Researcher: The target is the ribonuclease P protein component from the PVC group.

Target sequence: MSTRLPGAKYRSVFDSGRVLKGRLMSAWVVRKPDAGRQAGVVVSKKSFHDAVDRNRAKRIMREAFRLSVDQVPGDSDWVLVGRSSLRGKKVADVAAELRWMCGRC

Starting minibinder: QNKREKEELKRVLRELLRRLRNGEMSPEEVFNEIQKELNGVPSVDKEIVEMIEDVYEDVKDDDEDYSDEDIKEVLEPMIRQLIKHLSQ

Predicted starting complex, target first:
């Protein structure tokens, strides 16, 4: 299963998606028949100045999404935007927030 | 007062969207103008602006070589969402 959202899919998520605001991240999520549990992950250069920190934050969000896949609706695509509060958090923390988001989409 | 401010911003954003779609402005030129127009405007949700900035800069800074067309595909719907938000 691909976890990287293709460029063309960003249009669908942003045009039709809902915004869900969490403590660790914000999410755009769309529910459509042609969606397939794909997620784009984004971190702010303002919040994560060092590329190593940004790549770590992205890896944590991607892993949390993979671990939560059984709870992610099969007809959903996502864009996850990591907030500064994500710094120092673990995959389990992010997965818990994703679980909460999945129950609200 | 806030209503007039929102209506003027929507007019500007619609014009920027038109120029982006028609190729009259590059995605970078449009993004820079959006930041300029929204700077310090109280009626705009700062968190939404920050999300738009974060997404744009991440797509530009990605280790993949995104074309202007790819960046346009991200930026256009984000402008539409901002217009929609200002209409609420």
């Amino acid at each position: 299963m691909s976890t990287r959202l293709p460029g063309a899919k960003y249009r669908s998520v942003f045009d039709s998606g809902r915004v869900l605001k969490g403590r660790l991240m914000s999410a755009w999520v769309v529910r459509k028949p042609d969606a397939g549990r794909q997620a784009g992950v984004v971190v702010s250069k303002k919040s994560f100045h060092d590329a190593v920190d940004r790549n770590r934050a992205k890896r944590i969000m991607r892993e949390a999404f993979r671990l939560s896949v059984d709870q992610v609706p099969g007809d959903s695509d996502w864009v996850l935007v990591g907030r500064s509060s994500l710094r120092g958090k673990k995959v389990a923390d992010v997965a818990a927030e994703l679980r909460w988001m999945c129950g609200r989409c | 007062q806030n209503k007039r401010e929102k209506e003027e911003l929507k007019r500007v954003l619609r014009e920027l969207l038109r120029r982006l779609r028609n190729g009259e402005m590059s995605p970078e030129e449009v993004f820079n103008e959006i930041q300029k127009e929204l700077n310090g405007v109280p009626s705009v949700d700062k968190e939404i602006v920050e999300m738009i900035e974060d997404v744009y800069e991440d797509v530009k800074d990605d280790d993949e070589d995104y074309s202007d067309e790819d960046i346009k595909e991200v930026l256009e719907p984000m402008i539409r969402q901002l217009i929609k938000h200002l209409s609420q």

Modeller: Every structure and binding outcome here comes from computation, not experiment.

Researcher: What does P77G do to the starting binder?

Modeller: It is predicted to boost binding and becomes the reference, the design that further mutations build on. In helix 4, Pro77 rests against the target's Arg11, Phe14 and Asp15, which glycine only grazes. Binder Tyr66 gains contacts with target Gly7 and Tyr10, including a hydrogen bond to the latter, so removing the rigid ring may let the binder settle differently.

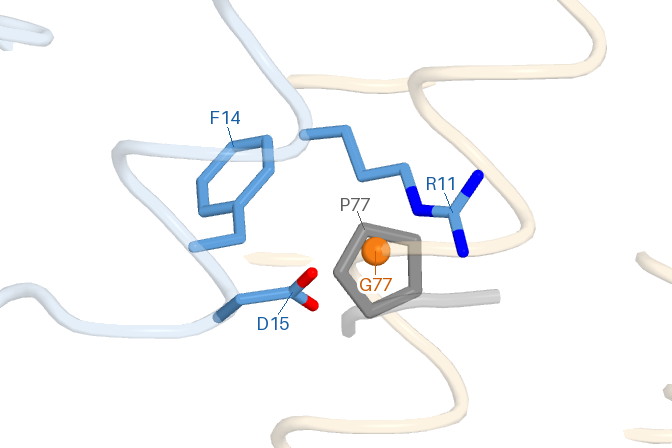
P77G beside target Arg11, Phe14 and Asp15, with the old side chain gray, the new orange and target residues blue. These views use one predicted model apiece and draw its polar contacts as dashes; only those that persist from model to model count as bonds in the text.

Researcher: What about V55M, in helix 3?

Modeller: Predicted affinity decreases, so Val55 stays. Valine sits against the target's hydrophobic Phe14 and Val42. The variant has no reliable modelled placement, so it is only an inference that methionine is too long for that space.

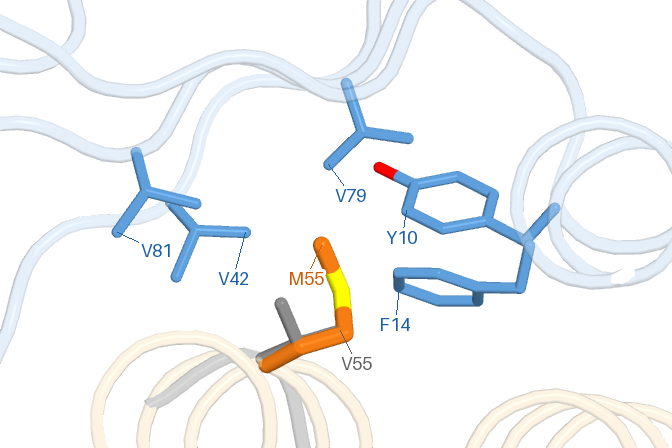
V55M among target Tyr10, Phe14, Val42, Val79 and Val81.

Researcher: And I48V together with M78L?

Modeller: Predicted binding is essentially unchanged, and neither is kept. In helix 3, Ile48 just brushes target Val19, and valine makes no lasting contact. In helix 4, leucine lies against target Phe14 as methionine does.

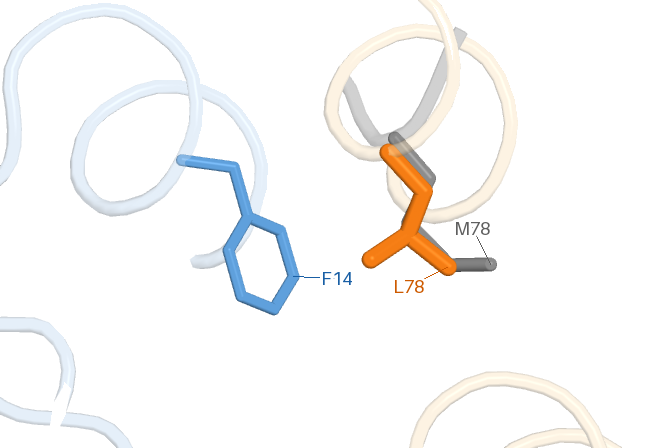
M78L next to target Phe14.

Researcher: How does D58Y fare?

Modeller: It is computed to be favorable and joins the reference. In helix 3, Asp58 forms a salt bridge with target Lys58 and a hydrogen bond to the backbone of target Val43. Tyrosine instead bonds to the target's Val41 backbone, while still touching Val42. Binder Glu64 takes over the salt bridge, which may free this position for a ring suited to the target's valine-bearing strand.

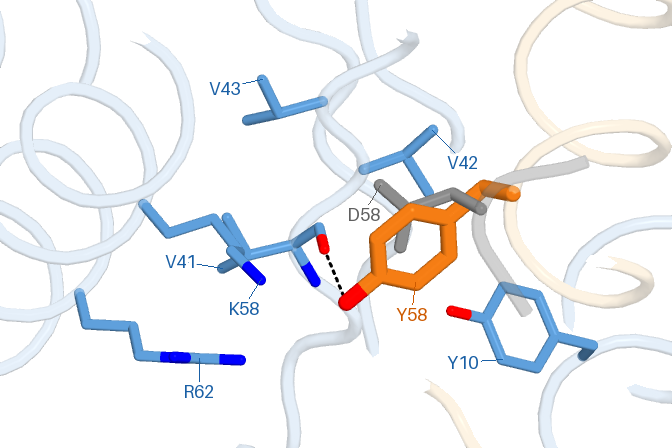
D58Y with target Val41, Val42, Val43 and Lys58.

Researcher: Suppose D54H, Y58G and D61E come together in helix 3.

Modeller: That ranks far worse and is dropped. His54 keeps the aspartate's contacts with target Ser44 and Val81 but loses its salt bridge to Lys46. Gly58 hardly reaches the strand that tyrosine covers, and Glu61 pairs with target Arg54 instead of Lys45. Losing the ring and loosening the helix could both hurt, but no mutation is isolated.

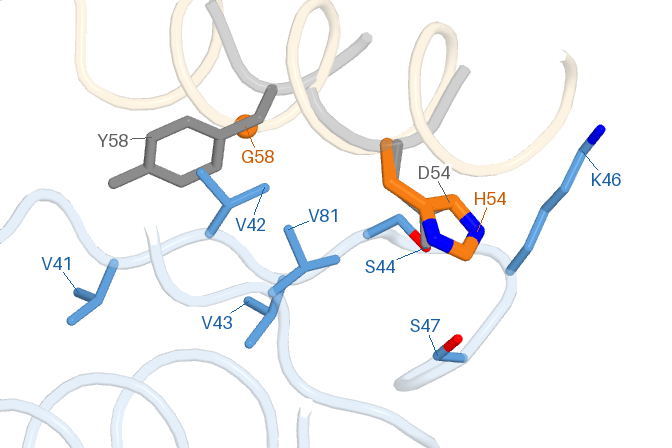
D54H and Y58G near target Val42, Ser44, Lys46 and Val81.

Researcher: What happens with E64K and E73D?

Modeller: The pair is predicted to weaken binding, so the reference stands. In a binder loop, Glu64's salt bridge with target Lys58 gives way to two neighboring positive charges. Asp73, in helix 4, preserves the salt bridge to target Arg11, making the charge reversal the likelier cause.

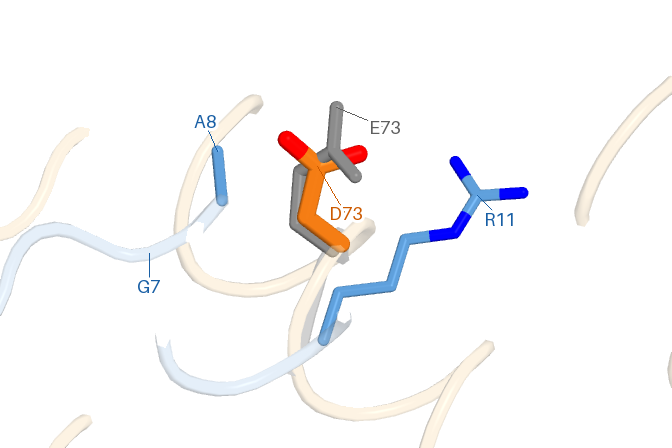
E73D beside target Gly7, Ala8 and Arg11.

Researcher: And E73D with R80Q and K84R, all in helix 4?

Modeller: Predicted affinity increases, and all three carry forward. Asp73 holds target Arg11 and adds contact with Gly7, while Gln80 removes a positive charge near that same arginine. Lys84 hydrogen-bonds to the target backbone at Gly17, whereas Arg84 bonds at Phe14 and Asp15 and touches Ser16. Less repulsion and arginine's multiple hydrogen-bond donors may both help.

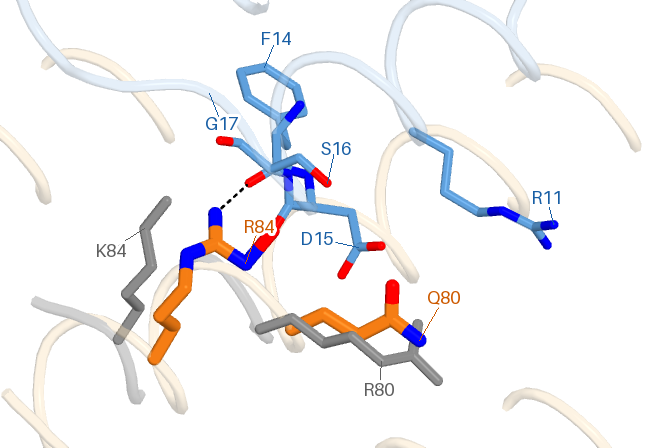
K84R and R80Q with target Arg11, Phe14, Asp15, Ser16 and Gly17.

Researcher: What comes of Y58W, D61Y and Q81I?

Modeller: They are computed to be strongly unfavorable, and none is kept. In the reference, Tyr58 hydrogen-bonds to the target's Val41 backbone and Arg62, Asp61 pairs with target Lys45, and Gln81 in helix 4 leans on target Phe14. Those polar bonds are plausibly disrupted, but the variant's placement is too uncertain to tell.

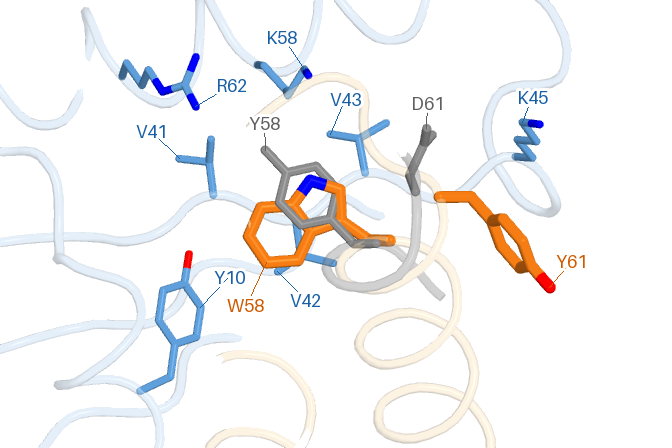
Y58W and D61Y near target Val41, Val42, Lys45, Lys58 and Arg62.

Researcher: How about E47S with G77E?

Modeller: This step is predicted to diminish binding sharply and is discarded. Glu47, in helix 3, touches the target's Lys21, hydrogen-bonds to its Ser26 and pairs with its Arg83. Serine cannot form that salt bridge, and glutamate might crowd the space at binder position 77. Without a dependable model of the complex, both explanations are tentative.

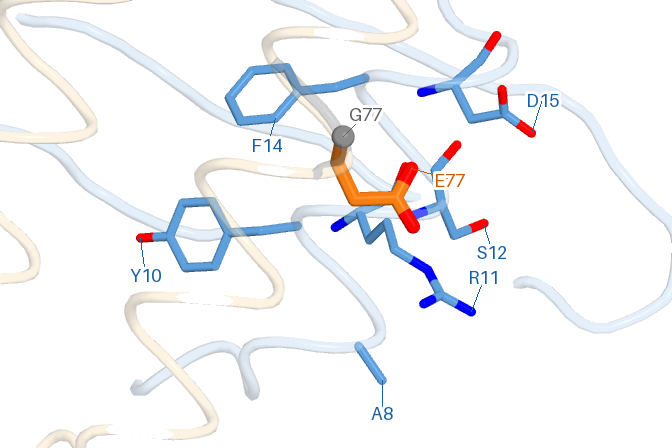
G77E laid onto the earlier design's pose, near target Arg11, Phe14 and Asp15.

Researcher: What does M78L do alongside Q81S?

Modeller: The combination is predicted to strengthen binding and becomes the reference. Both positions keep touching target Phe14 and now reach target Trp28, Leu78 through nonpolar contact and Ser81 through a hydrogen bond. Binder Ile48 also settles against target Val19 and Lys21. Since M78L with I48V is neutral, serine may be the difference, alone or with leucine.

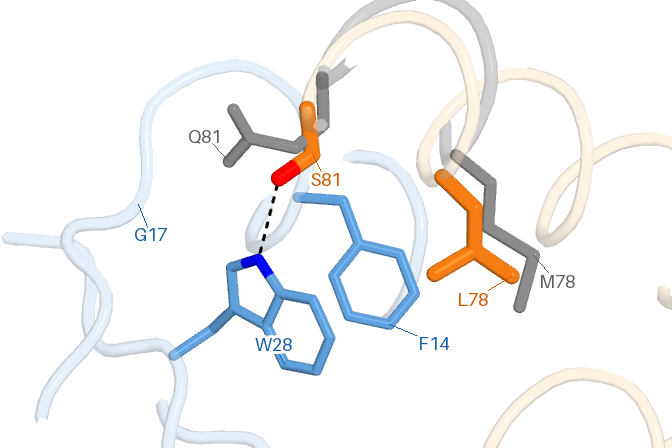
Q81S and M78L beside target Phe14, Gly17 and Trp28.

Researcher: And S26T in the binder?

Modeller: It ranks about the same, so serine stays. Neither side chain at this loop position engages the target consistently.

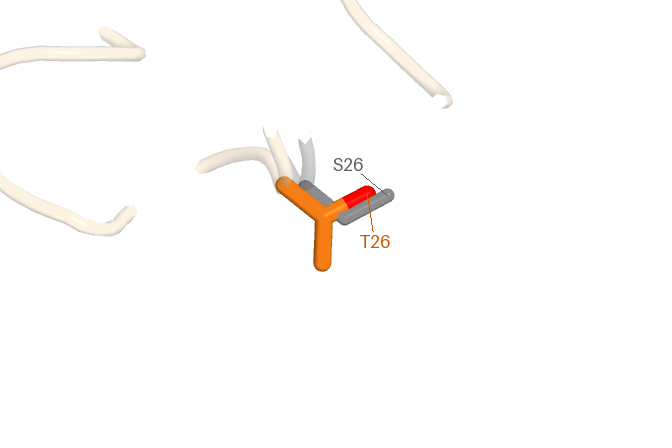
S26T, with no target residue close enough to draw.

Researcher: What is the result of E76D and S81W?

Modeller: Predicted affinity decreases greatly, and the reference holds. In helix 4, Asp76 retains the salt bridge with target Arg11. Trp81 spreads over target Phe14, Val19 and Trp28 but lacks serine's hydrogen bond, while binder Ile48, Met51 and Ile52 lose contacts. The bulky ring may be wedging helix 3 away.

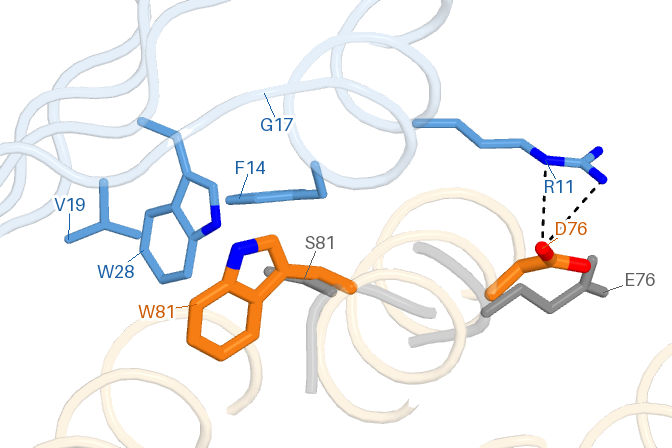
S81W and E76D with target Arg11, Phe14, Val19 and Trp28.

Researcher: What about D45K alone?

Modeller: It ranks far worse, so Asp45 remains. This loop aspartate forms a salt bridge with target Lys21, whereas lysine finds no stable partner, and binder Met51, Ile52 and Asp54 lose contacts too. The charge pair seems to help anchor the adjoining helix.

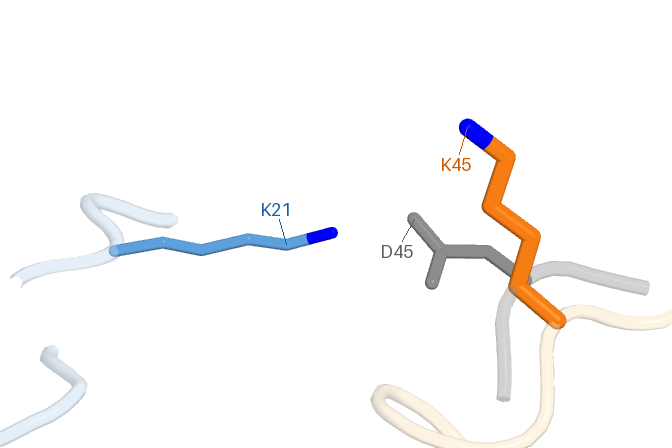
D45K near target Lys21.

Researcher: How do R19K, D62N and V74I turn out?

Modeller: They are computed to be favorable, and all enter the reference. Binder positions 19, in helix 1, and 62, in a loop, have no persistent target contact before or after. In helix 4, Val74 touches target Tyr10, and the larger isoleucine also reaches Phe14. Better filling may explain the gain, though it is not isolated, and the binder loses Tyr58's backbone hydrogen bond to the target and Glu64's salt bridge.

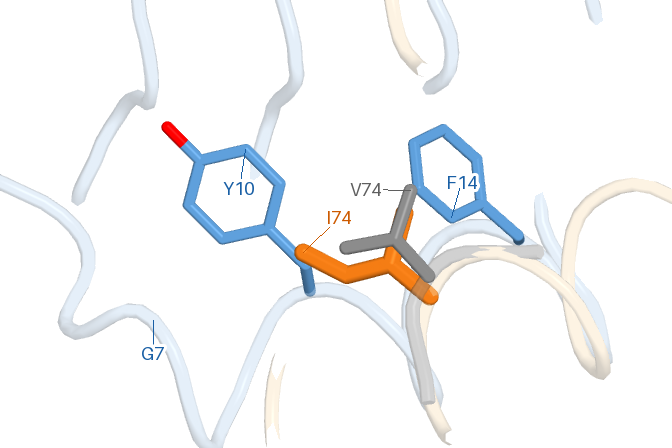
V74I beside target Gly7, Tyr10 and Phe14.

Researcher: And V59A with Y66F?

Modeller: That ranks better, and both are kept. Neither valine nor alanine at position 59 in helix 3 holds the target. In the loop, Phe66 lies against target Gly7 and Tyr10 as tyrosine does, minus the hydrogen bond, and binder Asp70 gains contact with target Ala8. These contacts do not clearly explain the improvement.

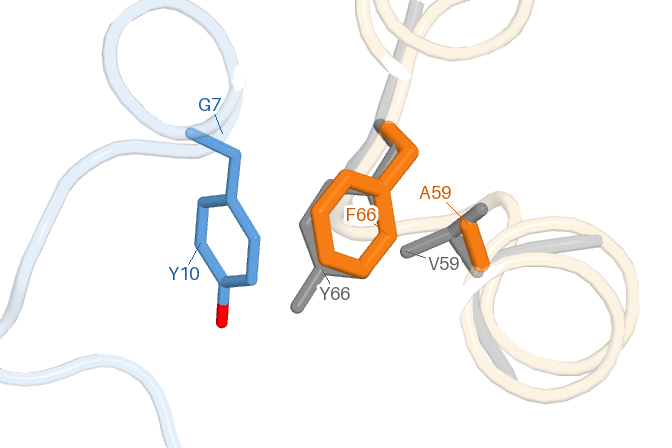
Y66F and V59A with target Gly7 and Tyr10.

Researcher: What follows from I52L, V55A and F66E?

Modeller: They are predicted to weaken binding severely and are set aside. In the reference, Ile52 meets target Trp28, Val55 meets target Phe14, Trp28 and Val42, and Phe66 covers target Gly7 and Tyr10. The variant cannot be placed reliably, but shrinking one hydrophobic side chain and swapping another for a charge probably erodes this nonpolar surface.

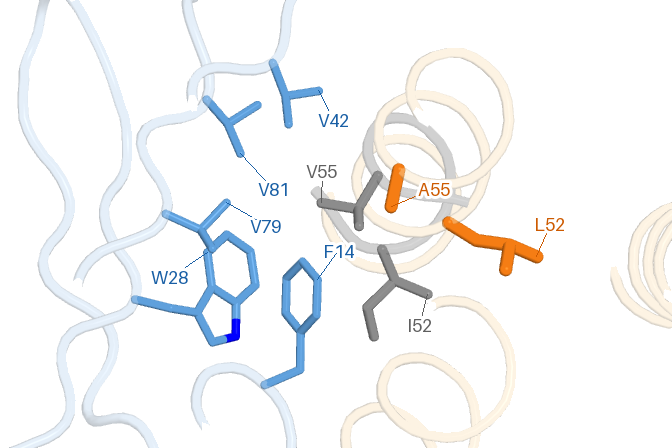
V55A and I52L near target Phe14, Trp28 and Val42.

Researcher: Which design is best overall?

Modeller: The reference that emerges from V59A and Y66F. It ranks far better than the start, has a confidently predicted interface, and carries R19K, D58Y, V59A, D62N, Y66F, E73D, V74I, P77G, M78L, R80Q, Q81S and K84R.

Its sequence: QNKREKEELKRVLRELLRKLRNGEMSPEEVFNEIQKELNGVPSVDKEIVEMIEDVYEYAKDNDEDFSDEDIKDILEGLIQSLIRHLSQ

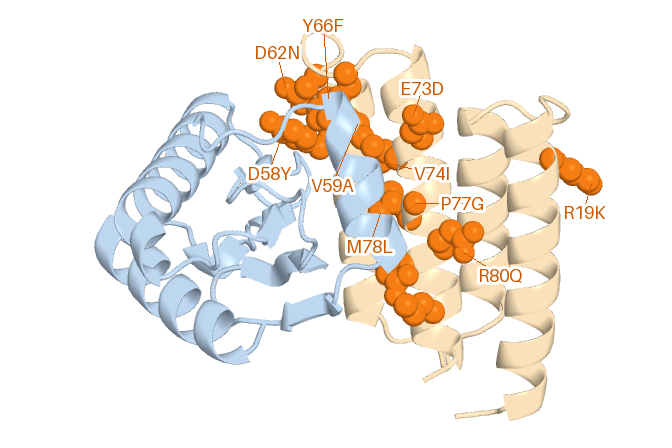
The final complex, with the target pale blue, the binder pale orange and side chains that differ from the start as orange spheres.

Researcher: So what does this target want from a binder?

Modeller: The predictions favor closely fitted hydrophobic side chains over the target's Tyr10, Phe14, Trp28 and Val42, supplied by binder Met51, Ile52, Val55, Tyr58, Phe66, Ile74 and Leu78. Beside them, they favor a tiny residue at binder position 77, a small hydrogen-bonding one at 81, and Arg84 reaching the target backbone.

Around that center, acidic binder residues meet the target's positive charges: Asp45 with Lys21, Glu47 with Arg83, Glu53 with Lys46, Asp61 with Lys45, and Asp73 and Glu76 with Arg11.

In the binder, the predictions argue against lysine at 45 and methionine at 55. Less certainly, since these mutations come in combinations, they disfavor positive charge at 64, bulk at 81, glutamate at 66 or 77, alanine at 55, and glycine or tryptophan in place of Tyr58.